A minibinder against a glutathione-dependent formaldehyde-activating protein

The target was a protein of the glutathione-dependent formaldehyde-activating family, and its partner was a helical minibinder of 90 residues.

Target sequence: MGKEVEHHGGCHCGKVRYTVMAPTKNIYVVDCNCSICIKKGILHLIVPKSKFKVTGQENLSTYTFNTGIAKHYFCKFCGIGPYYIPRSNPDGIDVNVKTFDNYHPDLFIPEPYDGANWEKASESTSLSHLSKDDSSSPTTTNTTTTN

Starting binder sequence: QSAIERRSLQLVRALGNARSANELRRVARQITREVARMNSEERAMLLRLLVDEERFEEALNEAQRNGISESDVREAFRFVRQSIMSYFMQ

Backbone model:
Amino acid sequence: MGKEVEHHGGCHCGKVRYTVMAPTKNIYVVDCNCSICIKKGILHLIVPKSKFKVTGQENLSTYTFNTGIAKHYFCKFCGIGPYYIPRSNPDGIDVNVKTFDNYHPDLFIPEPYDGANWEKASESTSLSHLSKDDSSSPTTTNTTTTN
Amino acid sequence: QSAIERRSLQLVRALGNARSANELRRVARQITREVARMNSEERAMLLRLLVDEERFEEALNEAQRNGISESDVREAFRFVRQSIMSYFMQ
């Protein structure tokens, strides 16, 4: 695995601060097109919890929408969301890299993720092509194109 | 190295050891089935290795010896990455 360094960031007012281990350059991030990600202009760095440290978590508030599947954290004083912990994956951390102290777009390689399609029917062009299966019969939600 | 990291390395190397584009696709699908059974730490570790430039170049070099195109290798890596990302974007 390539050499990782400690990156620092946080909200605008400084009440929520973090460090995250990642490479010095060519950092892959997720560019999700779902409605809230578009409005936030967020780029996601996904890391294991062991690579992330934070202080000031008591200053975060939460926004949820739709089925409550996605939870978005933000500083209750300045409104900036420095990171998220997905509800379904509590040992994983989703860092908003726009909140890096040394943010520059050239540090990152954005990879598109079709979050808008997950909102509609969990169908995406590449995932449905490779993961199609015919198990449509028994669900309360018909999210049939995944897995 | 932890057991989680060792397993993740094995999965990434399996992509590079594919003997054909068809086998590459089968291996990628097998990995996504394993991803469905992983916890968040395992998923995040595998994702980090799938975006590691050195691991990709190693896998690409091996796959190309078997006549597999760079675009097919990139597609397979992306397919596994997209599967992992779905667990974090929910």

The site on the target was built from strands and neighbouring loops. The strands presented the nonpolar and aromatic side chains of Y28, V30, I46, V47, P48 and Y113, together with the acidic E111. The loops contributed the N-terminal M1, G2 and E4, the basic K51, and a stretch that included P86, N89 and D91. The starting binder met this surface with helices 3 and 5 and the loop residues that followed them.

All structures and outcomes described here were computed, and none was measured. Each variant was compared with the template, meaning the best design up to that point, and edits always refer to binder residues.

The first variant carried F88R, in helix 5, and its predicted affinity was far lower than that of the starting design. The phenylalanine had rested against I46, P86 and G92 of the target, whereas with arginine the binder could not be placed with confidence. That patch offers a ring nonpolar contact but has no charge to pair with a guanidinium group, which probably made it a poor setting for arginine.

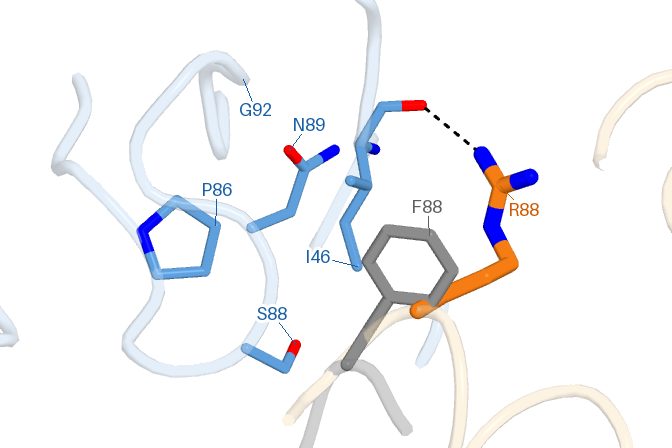
The F88R edit beside target I46, P86, N89 and G92, with the old side chain in gray, the new one in orange and target residues in blue. Throughout, dashed lines are the polar contacts of just the one model drawn; only those that persist from model to model count as bonds in the text.

R29L, in helix 2, left the predicted affinity about the same. The arginine had only grazed target L130, and the leucine made no consistent contact with the target. The position seemed too peripheral for the loss of a charge to matter, and the starting design remained the template.

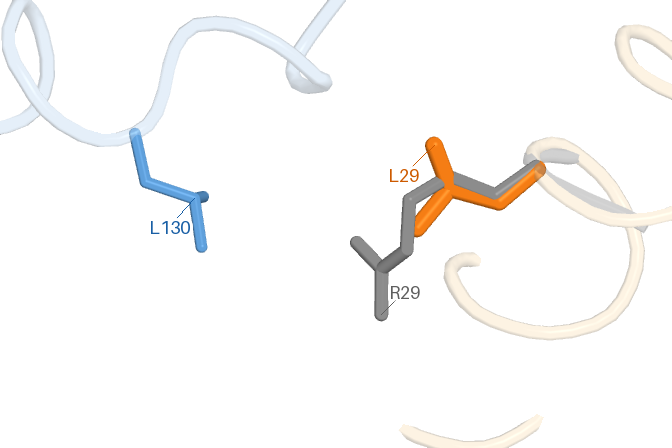
The R29L edit, shown with target L130.

D52I, in the loop after helix 3, was disfavored by the calculation. The aspartate had lain against target M1 and formed a hydrogen bond to the backbone of target G2, while the isoleucine had no lasting contact there. A hydrocarbon side chain cannot accept a hydrogen bond, so the edit probably released a polar hold on the target's N-terminus without supplying any packing in return.

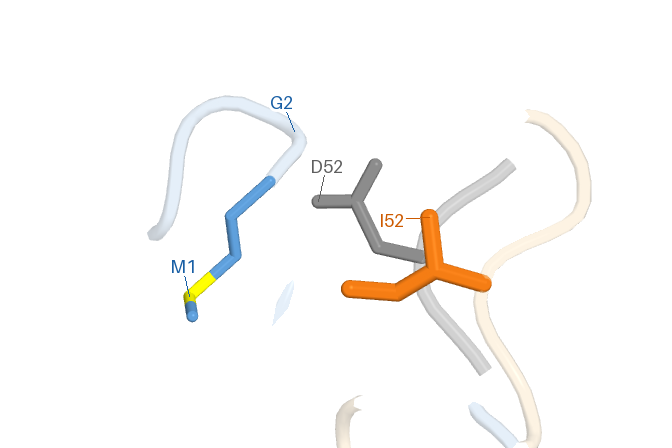
The D52I edit near target M1 and G2.

The paired edits R81P/Y87H, both in helix 5, gave a far lower predicted affinity. In the template, binder R81 formed a salt bridge with target E111, and the backbone of binder Y87 was hydrogen bonded to target N89. The variant yielded no reliable arrangement of the complex. Proline removes the charge and tends to break a helix, making it a plausible cause, although this comparison could not separate the edits.

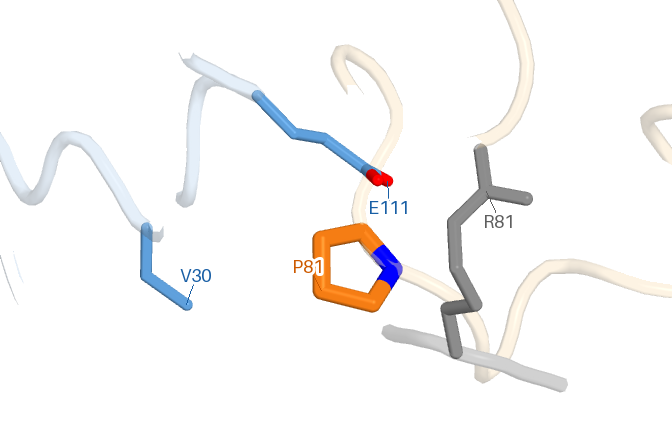
R81P with target V30 and E111, the variant superimposed on the template's pose.

With M85L, in helix 5, the predicted affinity was essentially unchanged. Methionine had touched V30, E111 and Y113 of the target, and leucine retained the contacts with V30 and Y113. Nearby, binder Q82 lost its hydrogen bond to the backbone of target P112. One nonpolar side chain apparently stood in adequately for another, but the edit offered no advantage and was not kept.

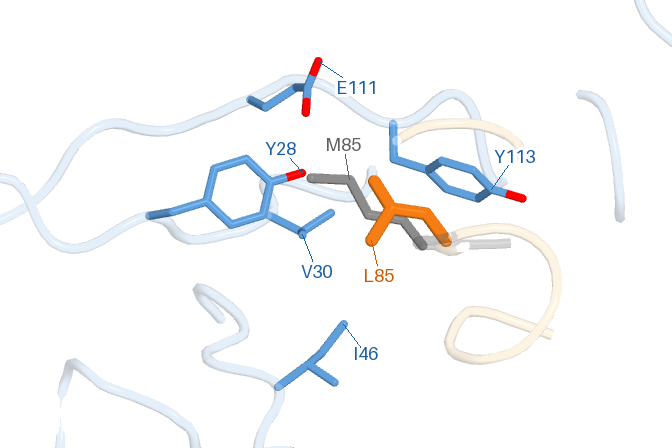
The M85L edit among target Y28, V30, I46, E111 and Y113.

R48Y, in helix 3, gave a far higher predicted affinity and became the new template. The arginine had lain against M1, P48 and K51 of the target and formed a salt bridge with target E4, at the price of bringing its positive charge close to that of K51. Tyrosine kept this packing and extended it to target M21 and V47, while forming hydrogen bonds to E4 and the backbone of M21. Elsewhere, binder M45 came against target P48, and binder E41 against the like-charged target D91.

The likely explanation is that tyrosine matched the mixed character of this part of the site. Its ring could cover nonpolar surface and its hydroxyl could both donate and accept a hydrogen bond, with no charge to repel the lysine.

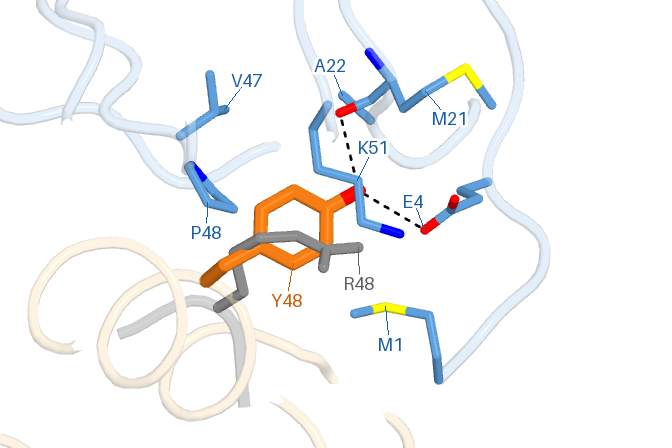
The R48Y edit among target M1, E4, M21, V47, P48 and K51.

E41Q/Y48R, in helix 3, was strongly disfavored relative to the new template. The restored arginine regained its salt bridge with target E4 and touched target V47 and P48, but lacked the tyrosine's contacts with target M1, M21 and K51. Binder M45 also parted from target P48, and binder E54 from target G2. The glutamine stayed against target D91 without the opposition of like charges. Since arginine and tyrosine had already been compared alone at position 48, the reversal probably accounted for most of the loss, leaving the effect of E41Q unresolved.

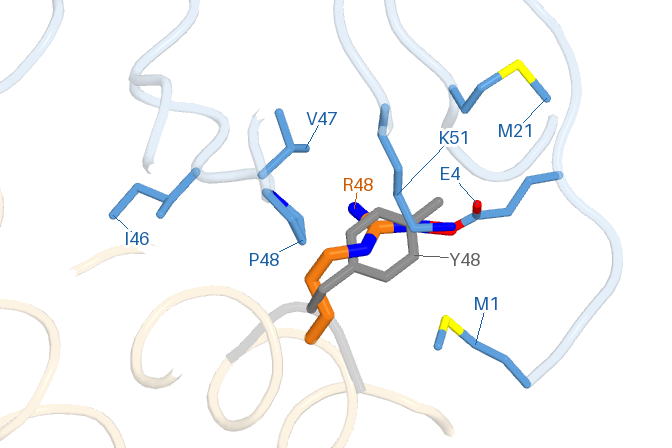
The Y48R edit, shown with target M1, E4, M21, V47, P48 and K51.

For S86V/Q90T, near the binder's C-terminus, the predicted affinity was lower. In this template binder S86 only brushed target Y113, and valine made similarly marginal contact with target Y113 and T143. Binder Q90 had rested on target W118, whereas the shorter threonine found no steady partner. The binder also shifted, with its F88 now touching target G92. Either the lost terminal contact or a beta-branched residue in helix 5 could have contributed.

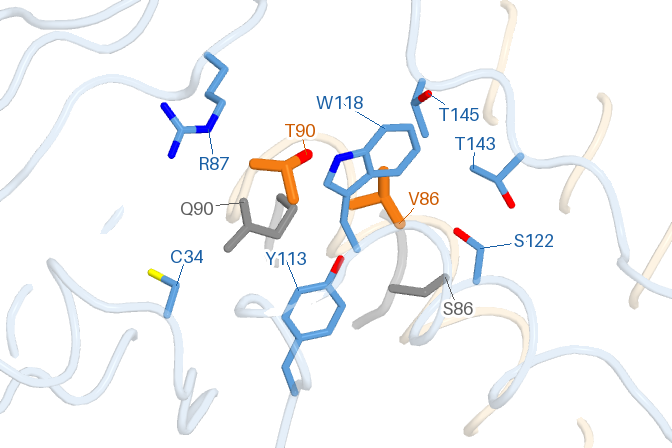
The S86V/Q90T edits with target residues including Y113, W118 and T143.

M45W, in helix 3, was neither favored nor disfavored by the calculation. Methionine had touched target P48, and the larger tryptophan reached target K51 as well, but binder Y48 no longer packed against target M21. Contact gained at one position may have been offset by contact lost a helical turn away. The template kept its methionine.

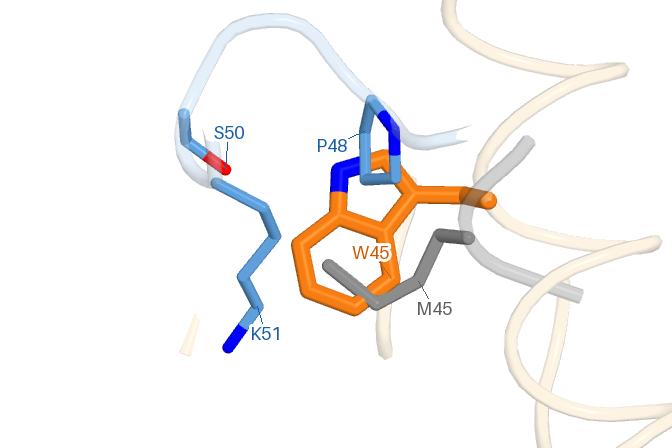
The M45W edit beside target P48, S50 and K51.

L47P, also in helix 3, lowered the predicted affinity by a wide margin. Proline still touched target I46, as leucine had, but the binder sat differently. Its A44 left target V47, and its E54 lost a hydrogen bond to the backbone of target G2. New contacts appeared between binder R25 and target L127 and L130, and between binder S40 and the backbone of target D91. Proline lacks the amide hydrogen needed within a helix, so the penalty probably arose from distortion of the segment carrying binder Y48.

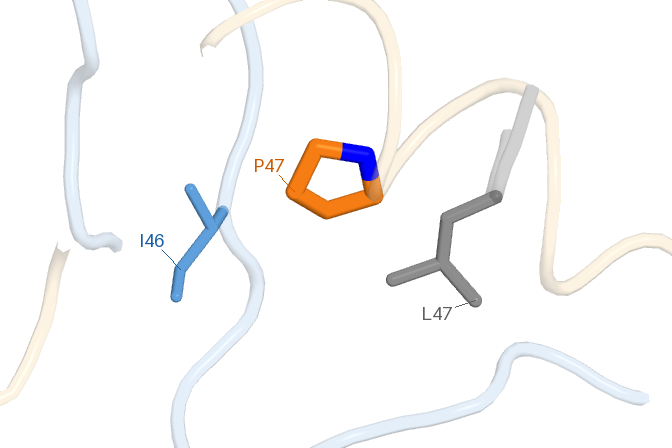
The L47P edit next to target I46.

The calculation disfavored R81K, in helix 5. Arginine had combined a salt bridge to target E111 with packing against target Y28, and lysine preserved only the salt bridge. Binder D52 and E54 lost contacts with target G2, although binder Q82 and F88 gained contacts with target Y113 and G92, respectively. Positive charge thus appeared to be only part of the requirement, since arginine's broad, flat end can lie against an aromatic ring in a way that lysine's amine cannot.

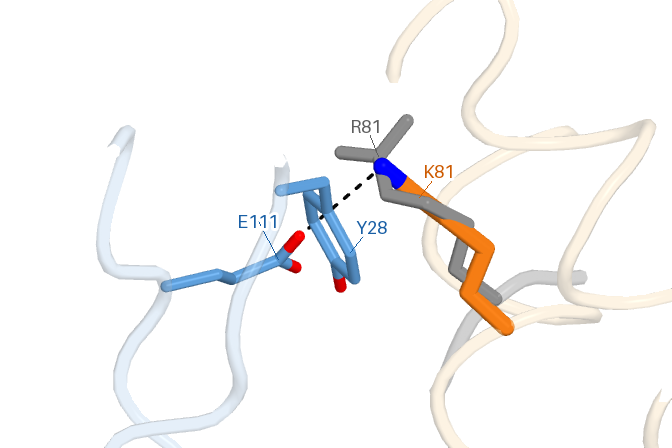
The R81K edit with target Y28 and E111.

When R81P was made alone, the predicted affinity was far lower. The arginine's contacts with target Y28 and E111 gave way to a complex that could not be modelled with confidence. Proline was therefore sufficient for a large loss without the Y87H that had accompanied it earlier. It probably cost more than lysine because it removed the salt bridge as well and disturbed helix 5.

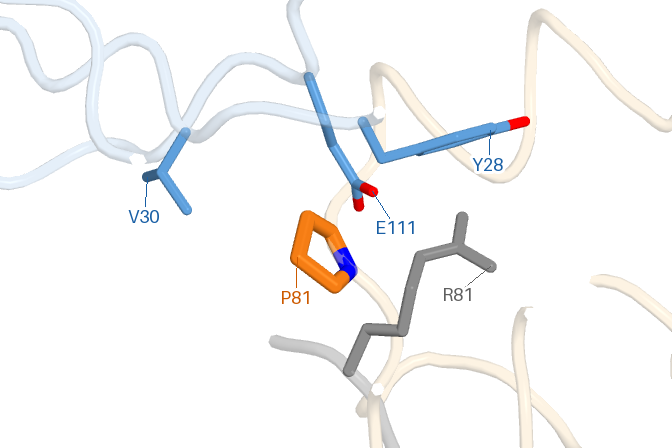
R81P near target Y28, V30 and E111, with the variant overlaid on the template's pose.

Q90W, at the binder's last residue, had a lower predicted affinity than the template. Tryptophan kept the glutamine's contact with target W118 and added target G115 and E119, but the binder moved on the site. Its A44 lost contact with target V47, while its S40, R55 and F88 gained contacts with target D91, M1 and G92, respectively. These changes did not clearly explain the result, though accommodating the bulky ring may have compromised the overall fit.

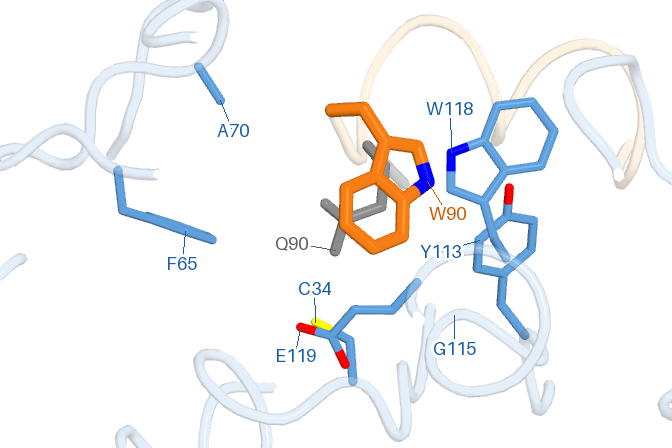
The Q90W edit among target residues including G115, W118 and E119.

Q82R, in helix 5, made no appreciable difference to the predicted affinity. The glutamine's hydrogen bond to target E111 became a salt bridge, and the bond to the backbone of target P112 persisted. Meanwhile binder A44 lost its packing with target V47, and binder D52 its hydrogen bond to target G2. A further positive charge may have had little to offer a glutamate already paired with binder R81, and the edit was not retained.

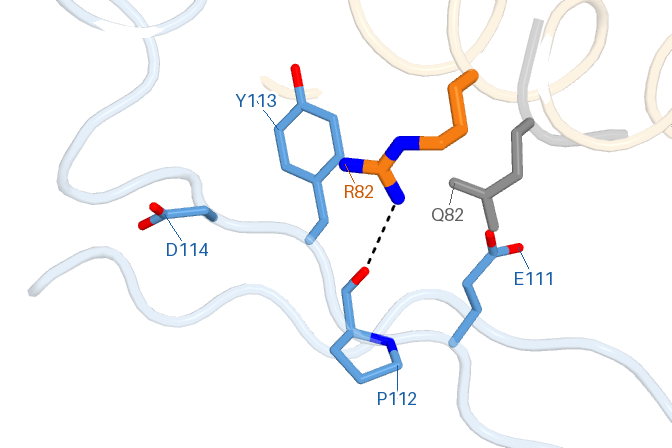
The Q82R edit beside target E111, P112, Y113 and D114.

M85A, in helix 5, was favored by the calculation and joined R48Y in the template. Alanine still touched target V30 and Y113 but gave up the methionine's contact with target E111, to which binder Q82 also lost its hydrogen bond. In exchange, binder L47 reached target Y28 and binder F88 reached target G92. Because leucine had been neutral here, albeit in an earlier template, the benefit seemed to depend on a much smaller side chain, which may have let helices 3 and 5 settle more closely onto the strands.

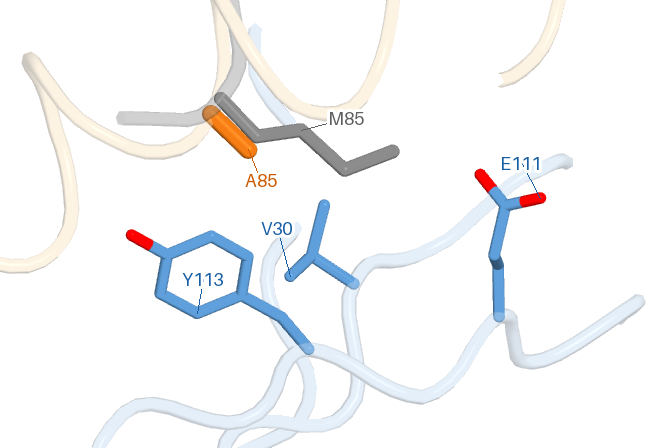
The M85A edit with target V30, E111 and Y113.

After E53L, in helix 4, the predicted affinity stayed about level. Glutamate had both touched target N26 and formed a hydrogen bond to it, whereas leucine kept only the packing. Binder S40 also ceased to pack against target N89. The lost hydrogen bond was apparently worth little, as is common where water can compete for the same groups, and the template was left as it was.

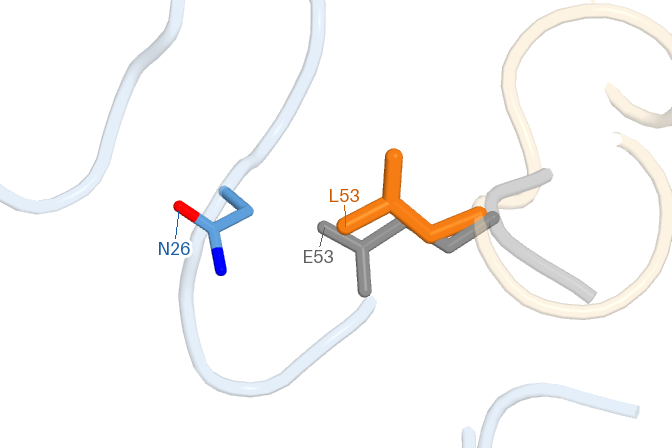
The E53L edit next to target N26.

E41R, in helix 3, led to a lower predicted affinity. Glutamate had sat close to the like-charged target D91, so reversing the charge might have been expected to help. Yet arginine merely lay against D91 without forming a salt bridge, and the binder changed position. Its L47 lost contact with target Y28, and its F88 lost both packing with target P86 and a backbone hydrogen bond to target Y84. Disturbance of these contacts probably outweighed any relief from repulsion.

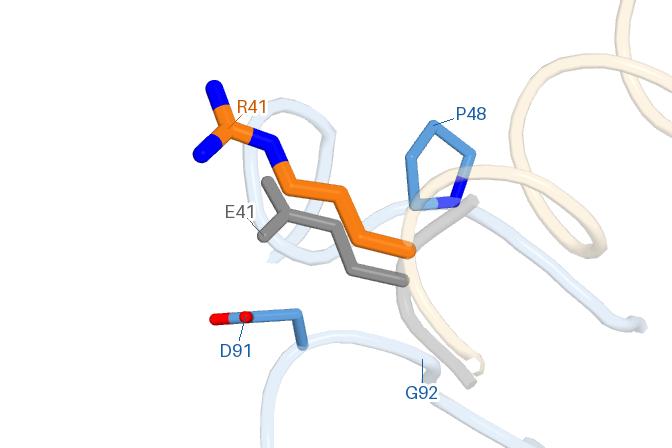
The E41R edit near target P48, D91 and G92.

Predicted affinity was higher with L49V/R55M, in helices 3 and 4, and both edits entered the template. The original leucine and arginine had only skimmed target M1. Valine and methionine each packed against it, and L9 from helix 1 of the binder joined them. This suggested a more complete nonpolar cradle for the target's N-terminal methionine, although neither edit could be credited separately.

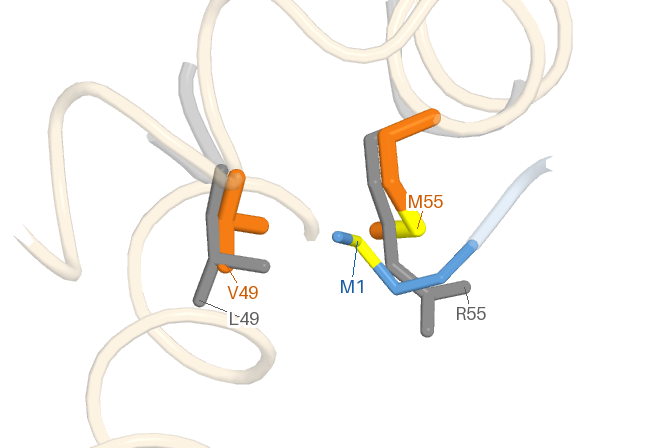
The L49V/R55M edits, shown with target M1.

V49D, in helix 3, was disfavored by the calculation. Valine had lain against target M1, but aspartate made no persistent contact with the target. Binder L9 and M55 lost their packing with M1 too, as did binder E53 with target N26. A carboxylate is costly to remove from water, and placing one here probably broke up the nonpolar cluster around the methionine. Valine was retained.

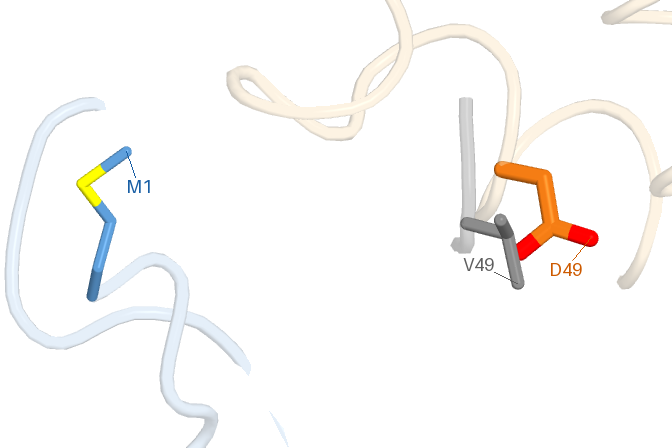
The V49D edit near target M1.

The best design overall carried R48Y/L49V/R55M/M85A. Its predicted affinity was far higher than that of the starting design, and its interface was modelled with confidence.

Final binder sequence: QSAIERRSLQLVRALGNARSANELRRVARQITREVARMNSEERAMLLYVLVDEEMFEEALNEAQRNGISESDVREAFRFVRQSIASYFMQ

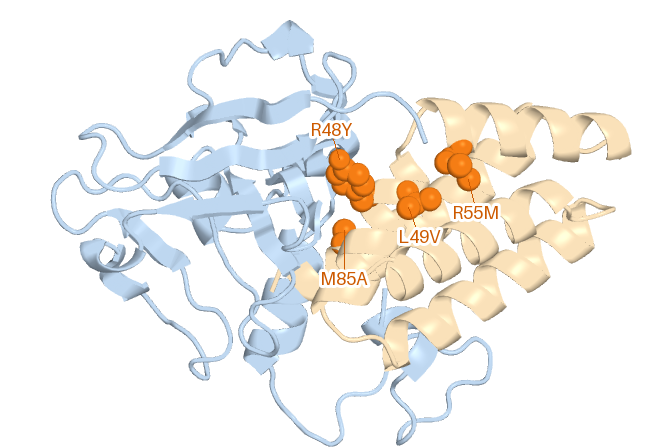
The whole final complex, with the target in pale blue, the binder in pale orange and the side chains that differ from the start as orange spheres.

Taken together, the predictions favored a binder with an aromatic anchor on each of its main contact helices. On helix 3 this was tyrosine at position 48, packed among target M1, M21, V47, P48 and K51 and hydrogen bonded to target E4 and the M21 backbone. On helix 5 it was phenylalanine at 88, against target I46, P86 and G92. Around the target's N-terminus, the preferred arrangement combined nonpolar valine and methionine at binder positions 49 and 55 with aspartate at 52, which bonded to the backbone of target G2. Along the strands, the calculation preferred arginine at binder position 81, engaging both Y28 and E111 of the target, and a small alanine at 85, facing target Y113. Binder L47 and M89 supplied further nonpolar packing, though the latter was never varied.

The predictions disfavored proline within the contact helices, arginine in place of either aromatic anchor, aspartate at binder position 49 and isoleucine at 52. They also went against arginine at 41 and tryptophan at 90, each of which shifted the binder, while the substitutions tried at 29, 45, 53 and 82 made little difference. Added bulk or a nominally complementary charge was not enough to raise the predicted affinity, which appeared to depend on side chains that suited their immediate surroundings and left the rest of the interface well seated.